Q: The target is a 4'-phosphopantetheinyl transferase domain-containing protein from Kocuria.

Target sequence: MALARVAALAGWAESVRDCLDAEELARAAAFRHESDRRRFVVAHCVLRHELAARTGEAPGALRLGPPVPVRGPRAKPRLEDHALCFSLSHSGDLVLVATAEREVGVDVEHVQDPVAAEQVLALLHPAEIAALRALPAVDRAAAVTTVWARKESLLKALGSGLFRDPSVDEVGAGPVPGRPVPGWRILDLALPACPGAVREDVRAALTVRVPSDLL

Starting minibinder sequence: MSEERRYMYYFLLILGEDGEAPWSDVNFNELSDEEVREYYEMAEKWAEENPEQARLKLKKYFF

Predicted starting complex, target first:
């Protein structure tokens, strides 16, 4: 697991930029906004170095599959010629990378304002909606964001894309995540504070594939 | 909410999450199914015209 800040690693990412392949460099150049380009470059440099540490290969020698269509059949990015799985998430200046020997999903979310949180709430499992609406209004946005991070981490781990409805799986609104899908475990992540950084109100979750007999 | 509306809503929410889309300030809970579909078609066209920006916002597909 690696947590990084785009602003903190921008200089480093430019210094190791040649670890990116020609396709990644072309994708970076296609961004209209410098902030989006910088996030992409930092995220991919962090990803390649995390994968390199786990595989023993040089960051520039790793082969990532081509970009998937924005819309279309379910697809999940993967290493070519290696079984190591990975997941990458970002929110604002934060980048989070998980790697595992089995399917993995990670998600990080800033707590949204109450209006935006109500829109997320509408997508959740009915039991989650009921539990969240029972909370005091002041606590609801943060709790919704927790459930959302759990749910997004699960959907990413399953590799279903947008085609699996977020209302299907009850990931839970309580202090401990549920286990809605046999063979998968959801974990809340406590992210460390960075020195000198402003404290941010974030929620993160990790979903990992486990053998069903280890549940 | 219908399955179709839920899919369109989910797509719009994710693409608008960073506050930079024309629909980022829209409260979809207050809209009719037809109004949500109109925003969805706008967002779909935008994503086709801006695939790398869309991939970045659709983080669960592409990272």
């Amino acid at each position: 697991m690696a947590l990084a800040r785009v602003a903190a690693l921008a200089g480093w990412a430019e210094s190791v930029r040649d670890c990116l392949d020609a396709e990644e460099l072309a994708r970076a150049a296609a961004f209209r906004h410098e902030s989006d380009r910088r996030r992409f470059v930092v995220a991919h440099c962090v990803l390649r170095h995390e994968l390199a540490a786990r595989t023993g290969e040089a960051p520039g020698a790793l082969r990532l599959g081509p970009p998937v269509p924005v819309r279309g059949p379910r697809a999940k990015p993967r290493l070519e010629d290696h079984a190591l799985c990975f997941s990458l998430s970002h929110s604002g200046d934060l980048v989070l990378v998980a790697t595992a020997e089995r399917e993995v999903g990670v998600d990080v979310e800033h707590v949204q304002d109450p209006v935006a949180a109500e829109q997320v709430l509408a997508l959740l499992h009915p039991a989650e909606i009921a539990a969240l609406r029972a909370l005091p209004a002041v606590d609801r946005a943060a709790a919704v964001t927790t459930v959302w991070a759990r749910k997004e981490s699960l959907l990413k781990a399953l590799g279903s894309g947008l085609f699996r409805d977020p209302s299907v799986d009850e990931v839970g609104a309580g202090p401990v995540p549920g286990r809605p899908v046999p063979g998968w475990r959801i974990l809340d992540l406590a992210l460390p504070a960075c020195p000198g950084a402003v404290r941010e109100d974030v929620r993160a979750a990790l979903t990992v594939r486990v053998p069903s007999d280890l549940l | 909410m219908s399955e179709e509306r839920r899919y369109m809503y989910y797509f719009l929410l994710i693409l608008g999450e960073d506050g930079e889309a024309p629909w980022s300030d829209v409260n979809f809970n207050e809209l009719s199914d037809e109004e949500v579909r109109e925003y969805y078609e706008m967002a779909e066209k935008w994503a086709e015209e801006n695939p790398e920006q869309a991939r970045l916002k659709l983080k669960k597909y592409f990272f």

A: All structures and binding effects here are computed rather than measured, so they may be mistaken.

Q: The binder's Leu13 rests against target Val120 and Trp148, while its Glu52 touches Phe31 and forms a salt bridge with Arg27. Should I expect Leu13→Ile + Glu52→Ile to boost binding?

A: No, expect a decline, so the starting design remains the incumbent. The mutant has no reliably predicted binding position. Losing the salt bridge may contribute, but the effects of the replacements cannot be separated.

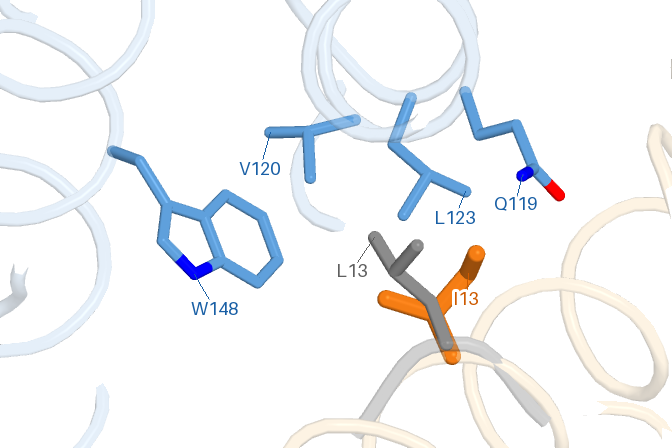
Leu13→Ile, with the old side chain gray, the new one orange, and target Gln119, Val120, Leu123 and Trp148 blue. Dashes in these pictures mark polar contacts in a single prediction; some don't hold up in repeat predictions, and the text doesn't count them.

Q: Glu52→His alone changes the binder's partner for target Arg27 and Phe31. Predict the consequence for target engagement.

A: Probably weaker engagement. The binder's placement is again uncertain. Histidine is mostly uncharged, which suggests that the negative charge facing Arg27 matters.

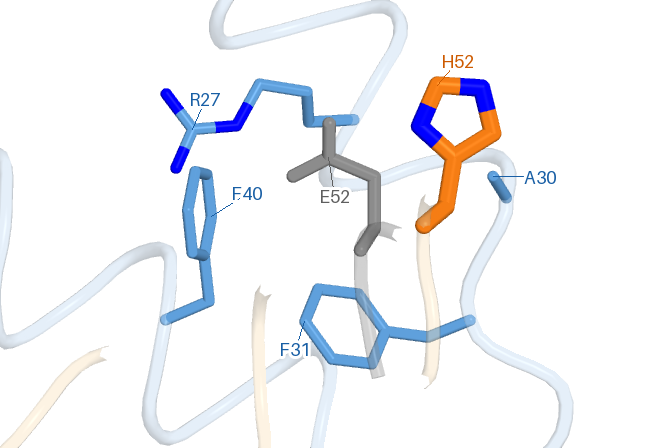
Glu52→His beside target Arg27, Ala30, Phe31 and Phe40.

Q: Binder Tyr10 sits among target Leu123, Trp148, Leu155, Leu162 and Pro166 and hydrogen-bonds to Glu152. Binder Tyr61 touches Gly161 and Leu162. Relative to the incumbent, is Tyr10→Val + Tyr61→Ile tighter or looser?

A: Looser, by prediction, with no dependable structure of the complex. Valine can neither fill a tyrosine's space nor supply its hydroxyl. That is a plausible cause, though the replacement at 61 may share the blame.

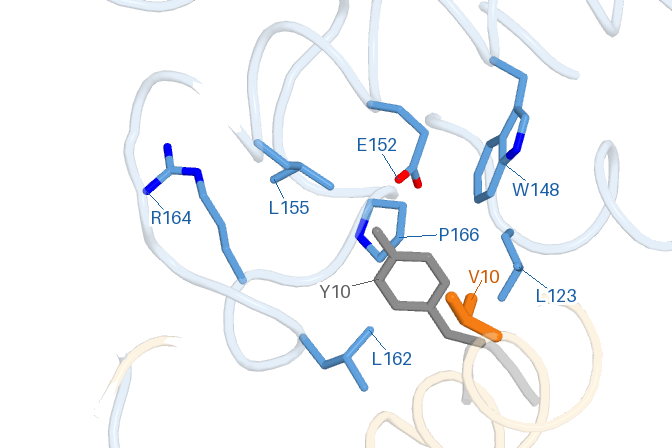
Tyr10→Val overlaid on the earlier design's pose, among target Leu123, Trp148, Glu152, Leu155, Leu162 and Pro166.

Q: Ala47, in the binder's second helix, only grazes target Val70. Should I expect Ala47→Ile to boost binding?

A: No, expect no change, and the incumbent stays. Isoleucine makes fuller contact with Val70, and binder Gln53 gains a hydrogen bond to target Asp36, but these additions apparently count for little.

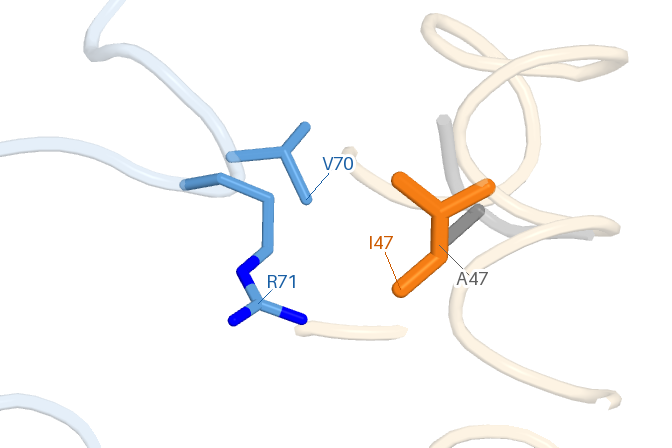
Ala47→Ile near target Val70 and Arg71.

Q: Binder Tyr7 lies against target Leu162 and Phe163. Binder Leu56 contacts Phe31, Asp36 and His90, with a backbone hydrogen bond to that histidine. What would Tyr7→Phe + Leu56→Glu do to engagement?

A: Probably weaken it. No trustworthy arrangement emerges for this mutant. A glutamate at 56 could be repelled by Asp36, although the loss of the Tyr7 hydroxyl cannot be ruled out as a cause.

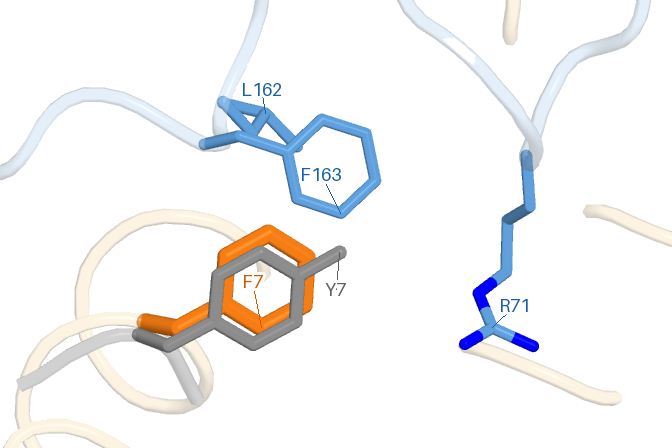
Tyr7→Phe overlaid on the earlier design's pose, with target Arg71, Leu162 and Phe163.

Q: Binder Phe11 touches target Leu162. The binder's last residue, Phe63, touches His44 and Leu88 and bonds to Leu88 backbone to backbone. Is Phe11→Gln + Phe63→Arg tighter or looser than the incumbent?

A: Looser is the prediction, and its contacts are too uncertain to describe. Glutamine may suit the hydrophobic Leu162 poorly, or arginine may be unwelcome at the tail, or both.

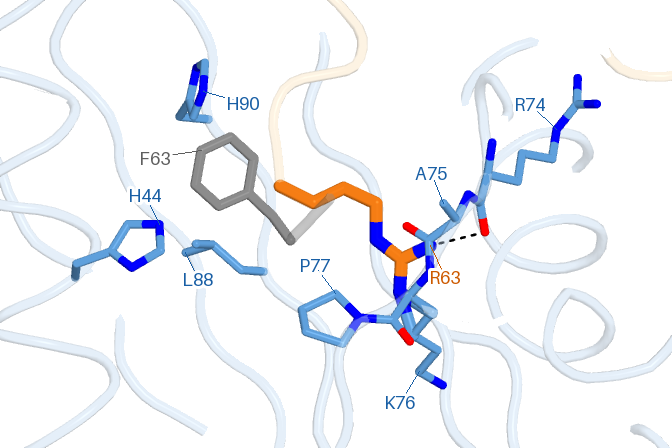
Phe63→Arg with target His44, Arg74, Lys76, Pro77, Leu88 and His90.

Q: Asn27, in a binder loop, brushes target Val115 and Gln119. Should I expect a boost from Asn27→Tyr?

A: No, expect about the same binding, so asparagine stays. The ring settles against both residues, but binder Tyr9 loses contact with target Ala122, binder Leu13 with Trp148, and the tail loses its backbone bond to Leu88. The gains and losses may cancel.

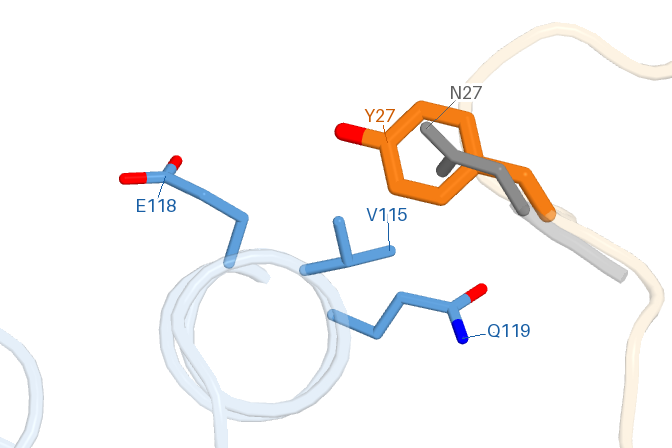
Asn27→Tyr beside target Val115, Glu118 and Gln119.

Q: Phe63→Glu removes the binder ring that meets target His44 and Leu88. Predict the consequence for engagement.

A: Probably no change, and the incumbent holds. Glutamate only skims target Pro77, Phe86, Leu88 and His90. Elsewhere, binder Glu52 reaches target Ala30, while binder Tyr40 loses its hydrogen bond to Arg71. The terminal ring seems dispensable in this design.

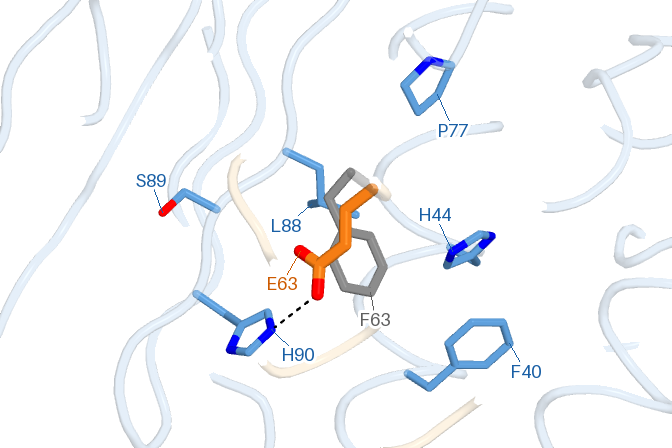
Phe63→Glu with target His44, Pro77, Leu88 and His90.

Q: The binder's loop residue Asn29 hydrogen-bonds to the backbone of target Glu118. Is the Asn29→Leu mutant tighter or looser than the incumbent?

A: Tighter, as modelled, and it becomes the incumbent. Leucine lies against target Gln119 and Ala122, and binder Glu52 picks up Ala30. Covering that surface with a nonpolar side chain may outweigh the lost hydrogen bond, even though binder Arg6 also lets go of target Ser167, and binder Leu13 of Trp148.

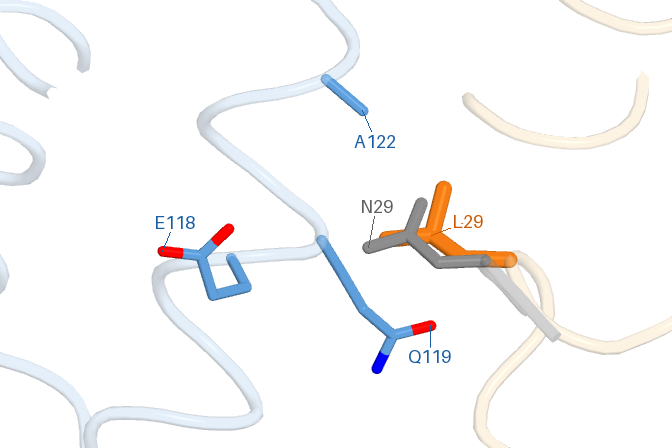
Asn29→Leu beside target Glu118, Gln119 and Ala122.

Q: Tyr40, in the binder's second helix, hydrogen-bonds to target Arg71. Should I expect Tyr40→Trp to boost binding?

A: No, expect a decline. Tryptophan makes only glancing contact with Arg71. It lacks the hydroxyl that can accept a hydrogen bond from arginine, which may explain the drop.

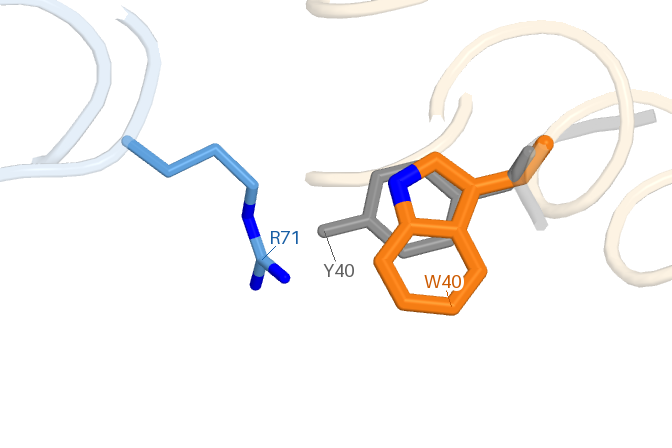
Tyr40→Trp next to target Arg71.

Q: Binder Phe11 touches target Leu162. Binder Lys59 now leans on target His90, bonds to its backbone and forms a salt bridge with Glu109. Predict the consequence of Phe11→Met + Lys59→Glu.

A: Probably stronger engagement, and both replacements join Leu29 in the incumbent. Methionine keeps the Leu162 contact. Glu59 changes partners, forming a salt bridge with target Arg27, hydrogen-bonding to His44 and touching Val68. Binder Ile14, Leu56 and Leu58 gain contacts with target Leu162, Phe40 and Val70, respectively, while binder Ala54 leaves Val70 and Arg55 leaves Pro67. An acid plausibly suits the Arg27 and His44 patch, but neither replacement can take sole credit.

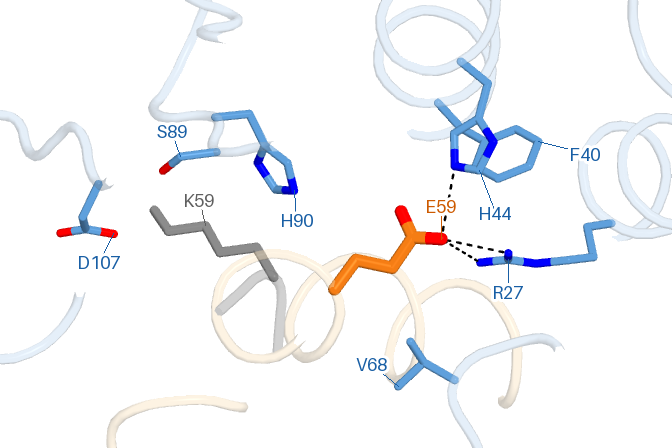
Lys59→Glu among target Arg27, Phe40, His44, Val68 and His90.

Q: Binder Asn27 now has just a faint contact with target Gln119. Is Asn27→Ile tighter or looser than the incumbent?

A: Much looser, by prediction. Isoleucine meets target Val115, but the backbone of binder Phe28 loses its hydrogen bond to Gln119. Binder Arg6 also stops resting on target Leu123, and binder Asn50 loses its bond to Arg32. New contacts, including a salt bridge from binder Arg55 to target Glu23, do not compensate. Since tyrosine is tolerated in the earlier design, isoleucine's branching next to the backbone may be what disturbs the loop.

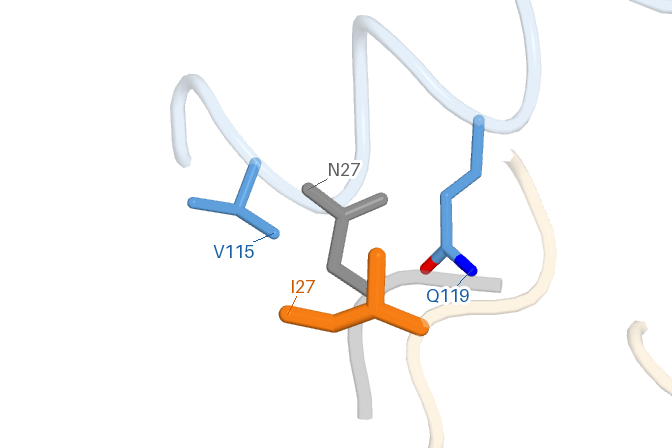
Asn27→Ile near target Val115 and Gln119.

Q: Leu56, in the binder's third helix, contacts target Phe31, Asp36, Phe40 and His90. Should I expect Leu56→Arg to boost binding?

A: No, expect no change, so leucine stays. Arginine still lies against Phe31 and His90, but it approaches the target's positively charged Arg39, and binder Gln53 parts from Phe31. These contacts do not explain why there is no clear penalty.

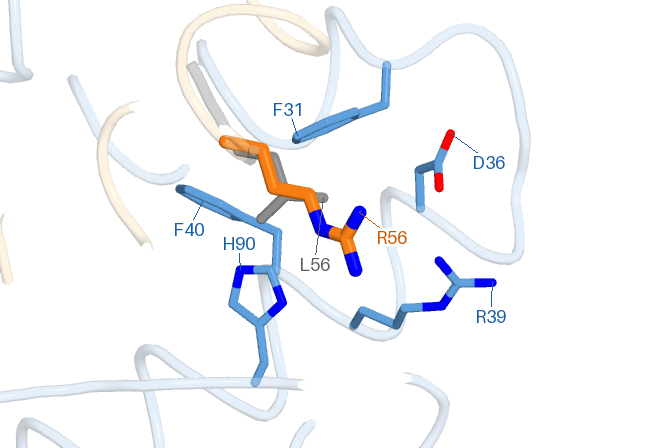
Leu56→Arg among target Phe31, Asp36, Arg39, Phe40 and His90.

Q: The binder's loop residue Val26 hydrogen-bonds through its backbone to target Gln119. What would Val26→Ser do to engagement?

A: Probably nothing appreciable, and the incumbent is retained. Serine keeps that bond, though binder Gln53 again loses target Phe31. A contact made through the backbone presumably depends little on this side chain.

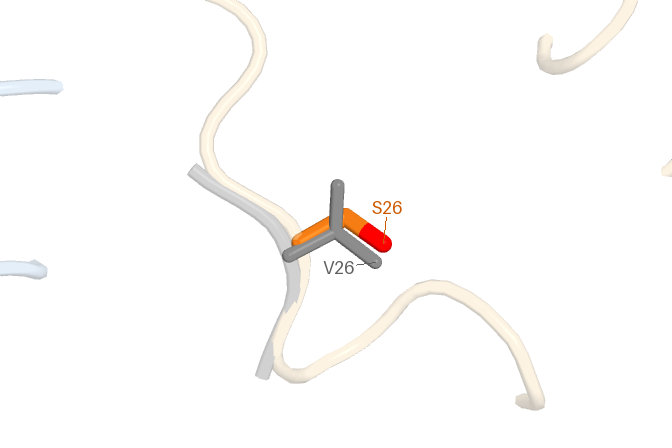
Val26→Ser, with no target residue near enough to be drawn.

Q: Phe62, at the end of the binder's third helix, touches target Val68, Gly161 and Leu162. Is Phe62→Ile tighter or looser than the incumbent?

A: Much tighter, as computed, making this mutant the incumbent. Isoleucine keeps Val68 and Leu162 and adds target Arg74. Next door, binder Tyr61 now rests against target Glu109 and Trp148 and hydrogen-bonds to the tryptophan, although binder Gln53 loses Phe31. The smaller hydrophobic side chain may let the helix end seat better, so part of the benefit could come through its neighbour.

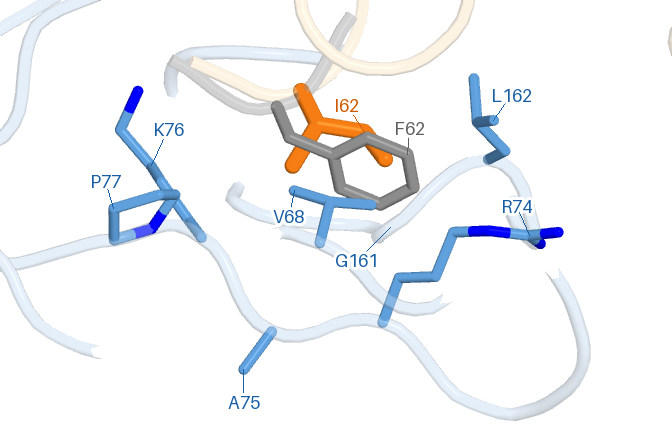
Phe62→Ile with target Val68, Arg74, Gly161 and Leu162.

Q: Binder Asn27 grazes target Gln119, while binder Glu59 pairs with Arg27, touches Val68 and bonds to its backbone. Should I expect Asn27→His + Glu59→Tyr to boost binding?

A: No, expect a steep decline. His27 meets target Val115, and Tyr59 touches and hydrogen-bonds to target His44, but the salt bridge is gone. Binder Leu29 also loses Gln119, and Tyr61 no longer rests on target Glu109. The missing charge, a disturbed loop or both could be responsible.

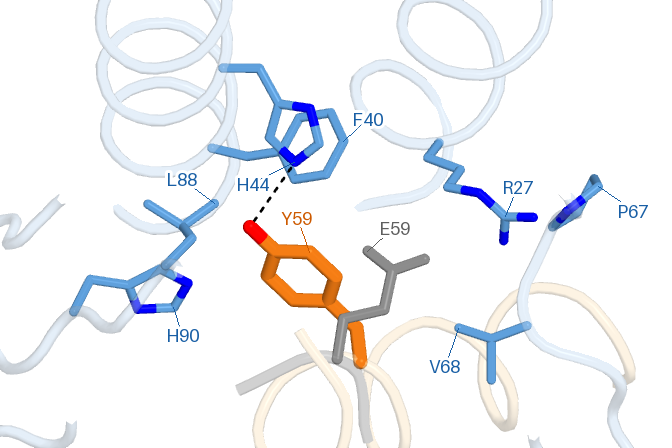
Glu59→Tyr among target Arg27, Phe40, His44, Val68 and His90.

Q: Leu58, in the binder's third helix, lies against target Val70 and Arg74. Predict the consequence of Leu58→Phe.

A: Probably far weaker engagement. The ring keeps Arg74 but trades Val70 for target Leu162. Binder Glu59 loses its bond to the Val68 backbone, and Tyr61 loses its bond to target Trp148 and its close fit against Glu109. Despite new contacts with target Arg27 and His44, the extra bulk seems to unsettle this helix.

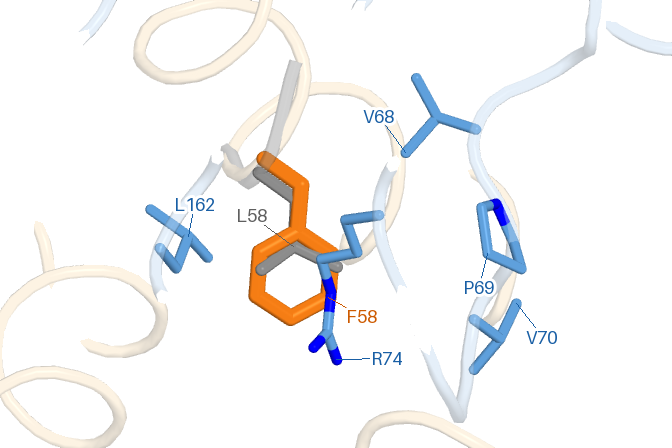
Leu58→Phe beside target Val68, Pro69, Val70, Arg74 and Leu162.

Q: Which design ranks highest overall?

A: The one carrying Phe11→Met + Asn29→Leu + Lys59→Glu + Phe62→Ile. It is predicted to bind far better than the start, with a confidently modelled interface.

Final sequence: MSEERRYMYYMLLILGEDGEAPWSDVNFLELSDEEVREYYEMAEKWAEENPEQARLKLEKYIF

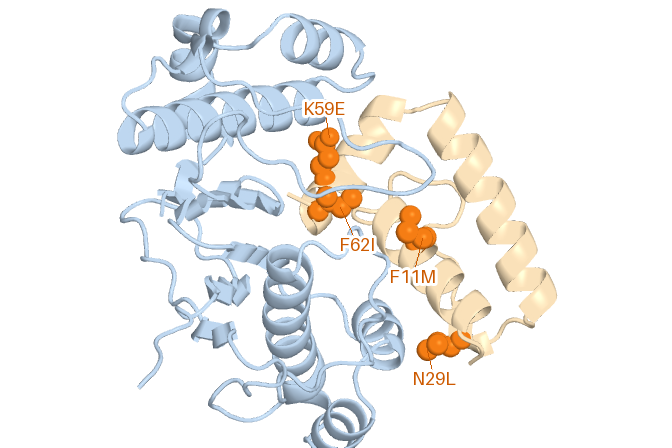
The final complex, with the target pale blue, the binder pale orange and the side chains that differ from the start as orange spheres.

Q: What does this target want from a binder?

A: On the binder's first helix, the predictions favor Tyr10 reaching among target Leu123, Trp148 and Leu162 to bond with Glu152, supported by hydrophobic side chains at 11, 13 and 14. Binder Arg6 pairs with target Asp165, though no mutant tests it. In the following loop, they favor leucine at 29 and intact backbone bonds to target Gln119. In the second helix, they prefer tyrosine to tryptophan at 40.

On the third helix, they favor acids at 52 and 59 facing target Arg27, with the cleaner evidence at 52. They also favor medium-sized aliphatic side chains, leucine at 58 and isoleucine at 62, with Tyr61 seated against target Glu109 and Trp148. Binder positions 26, 47, 56 and 63 show some tolerance. The predictions argue against isoleucine at 27, against removing the charges that face Arg27, and against phenylalanine at 58 or 62.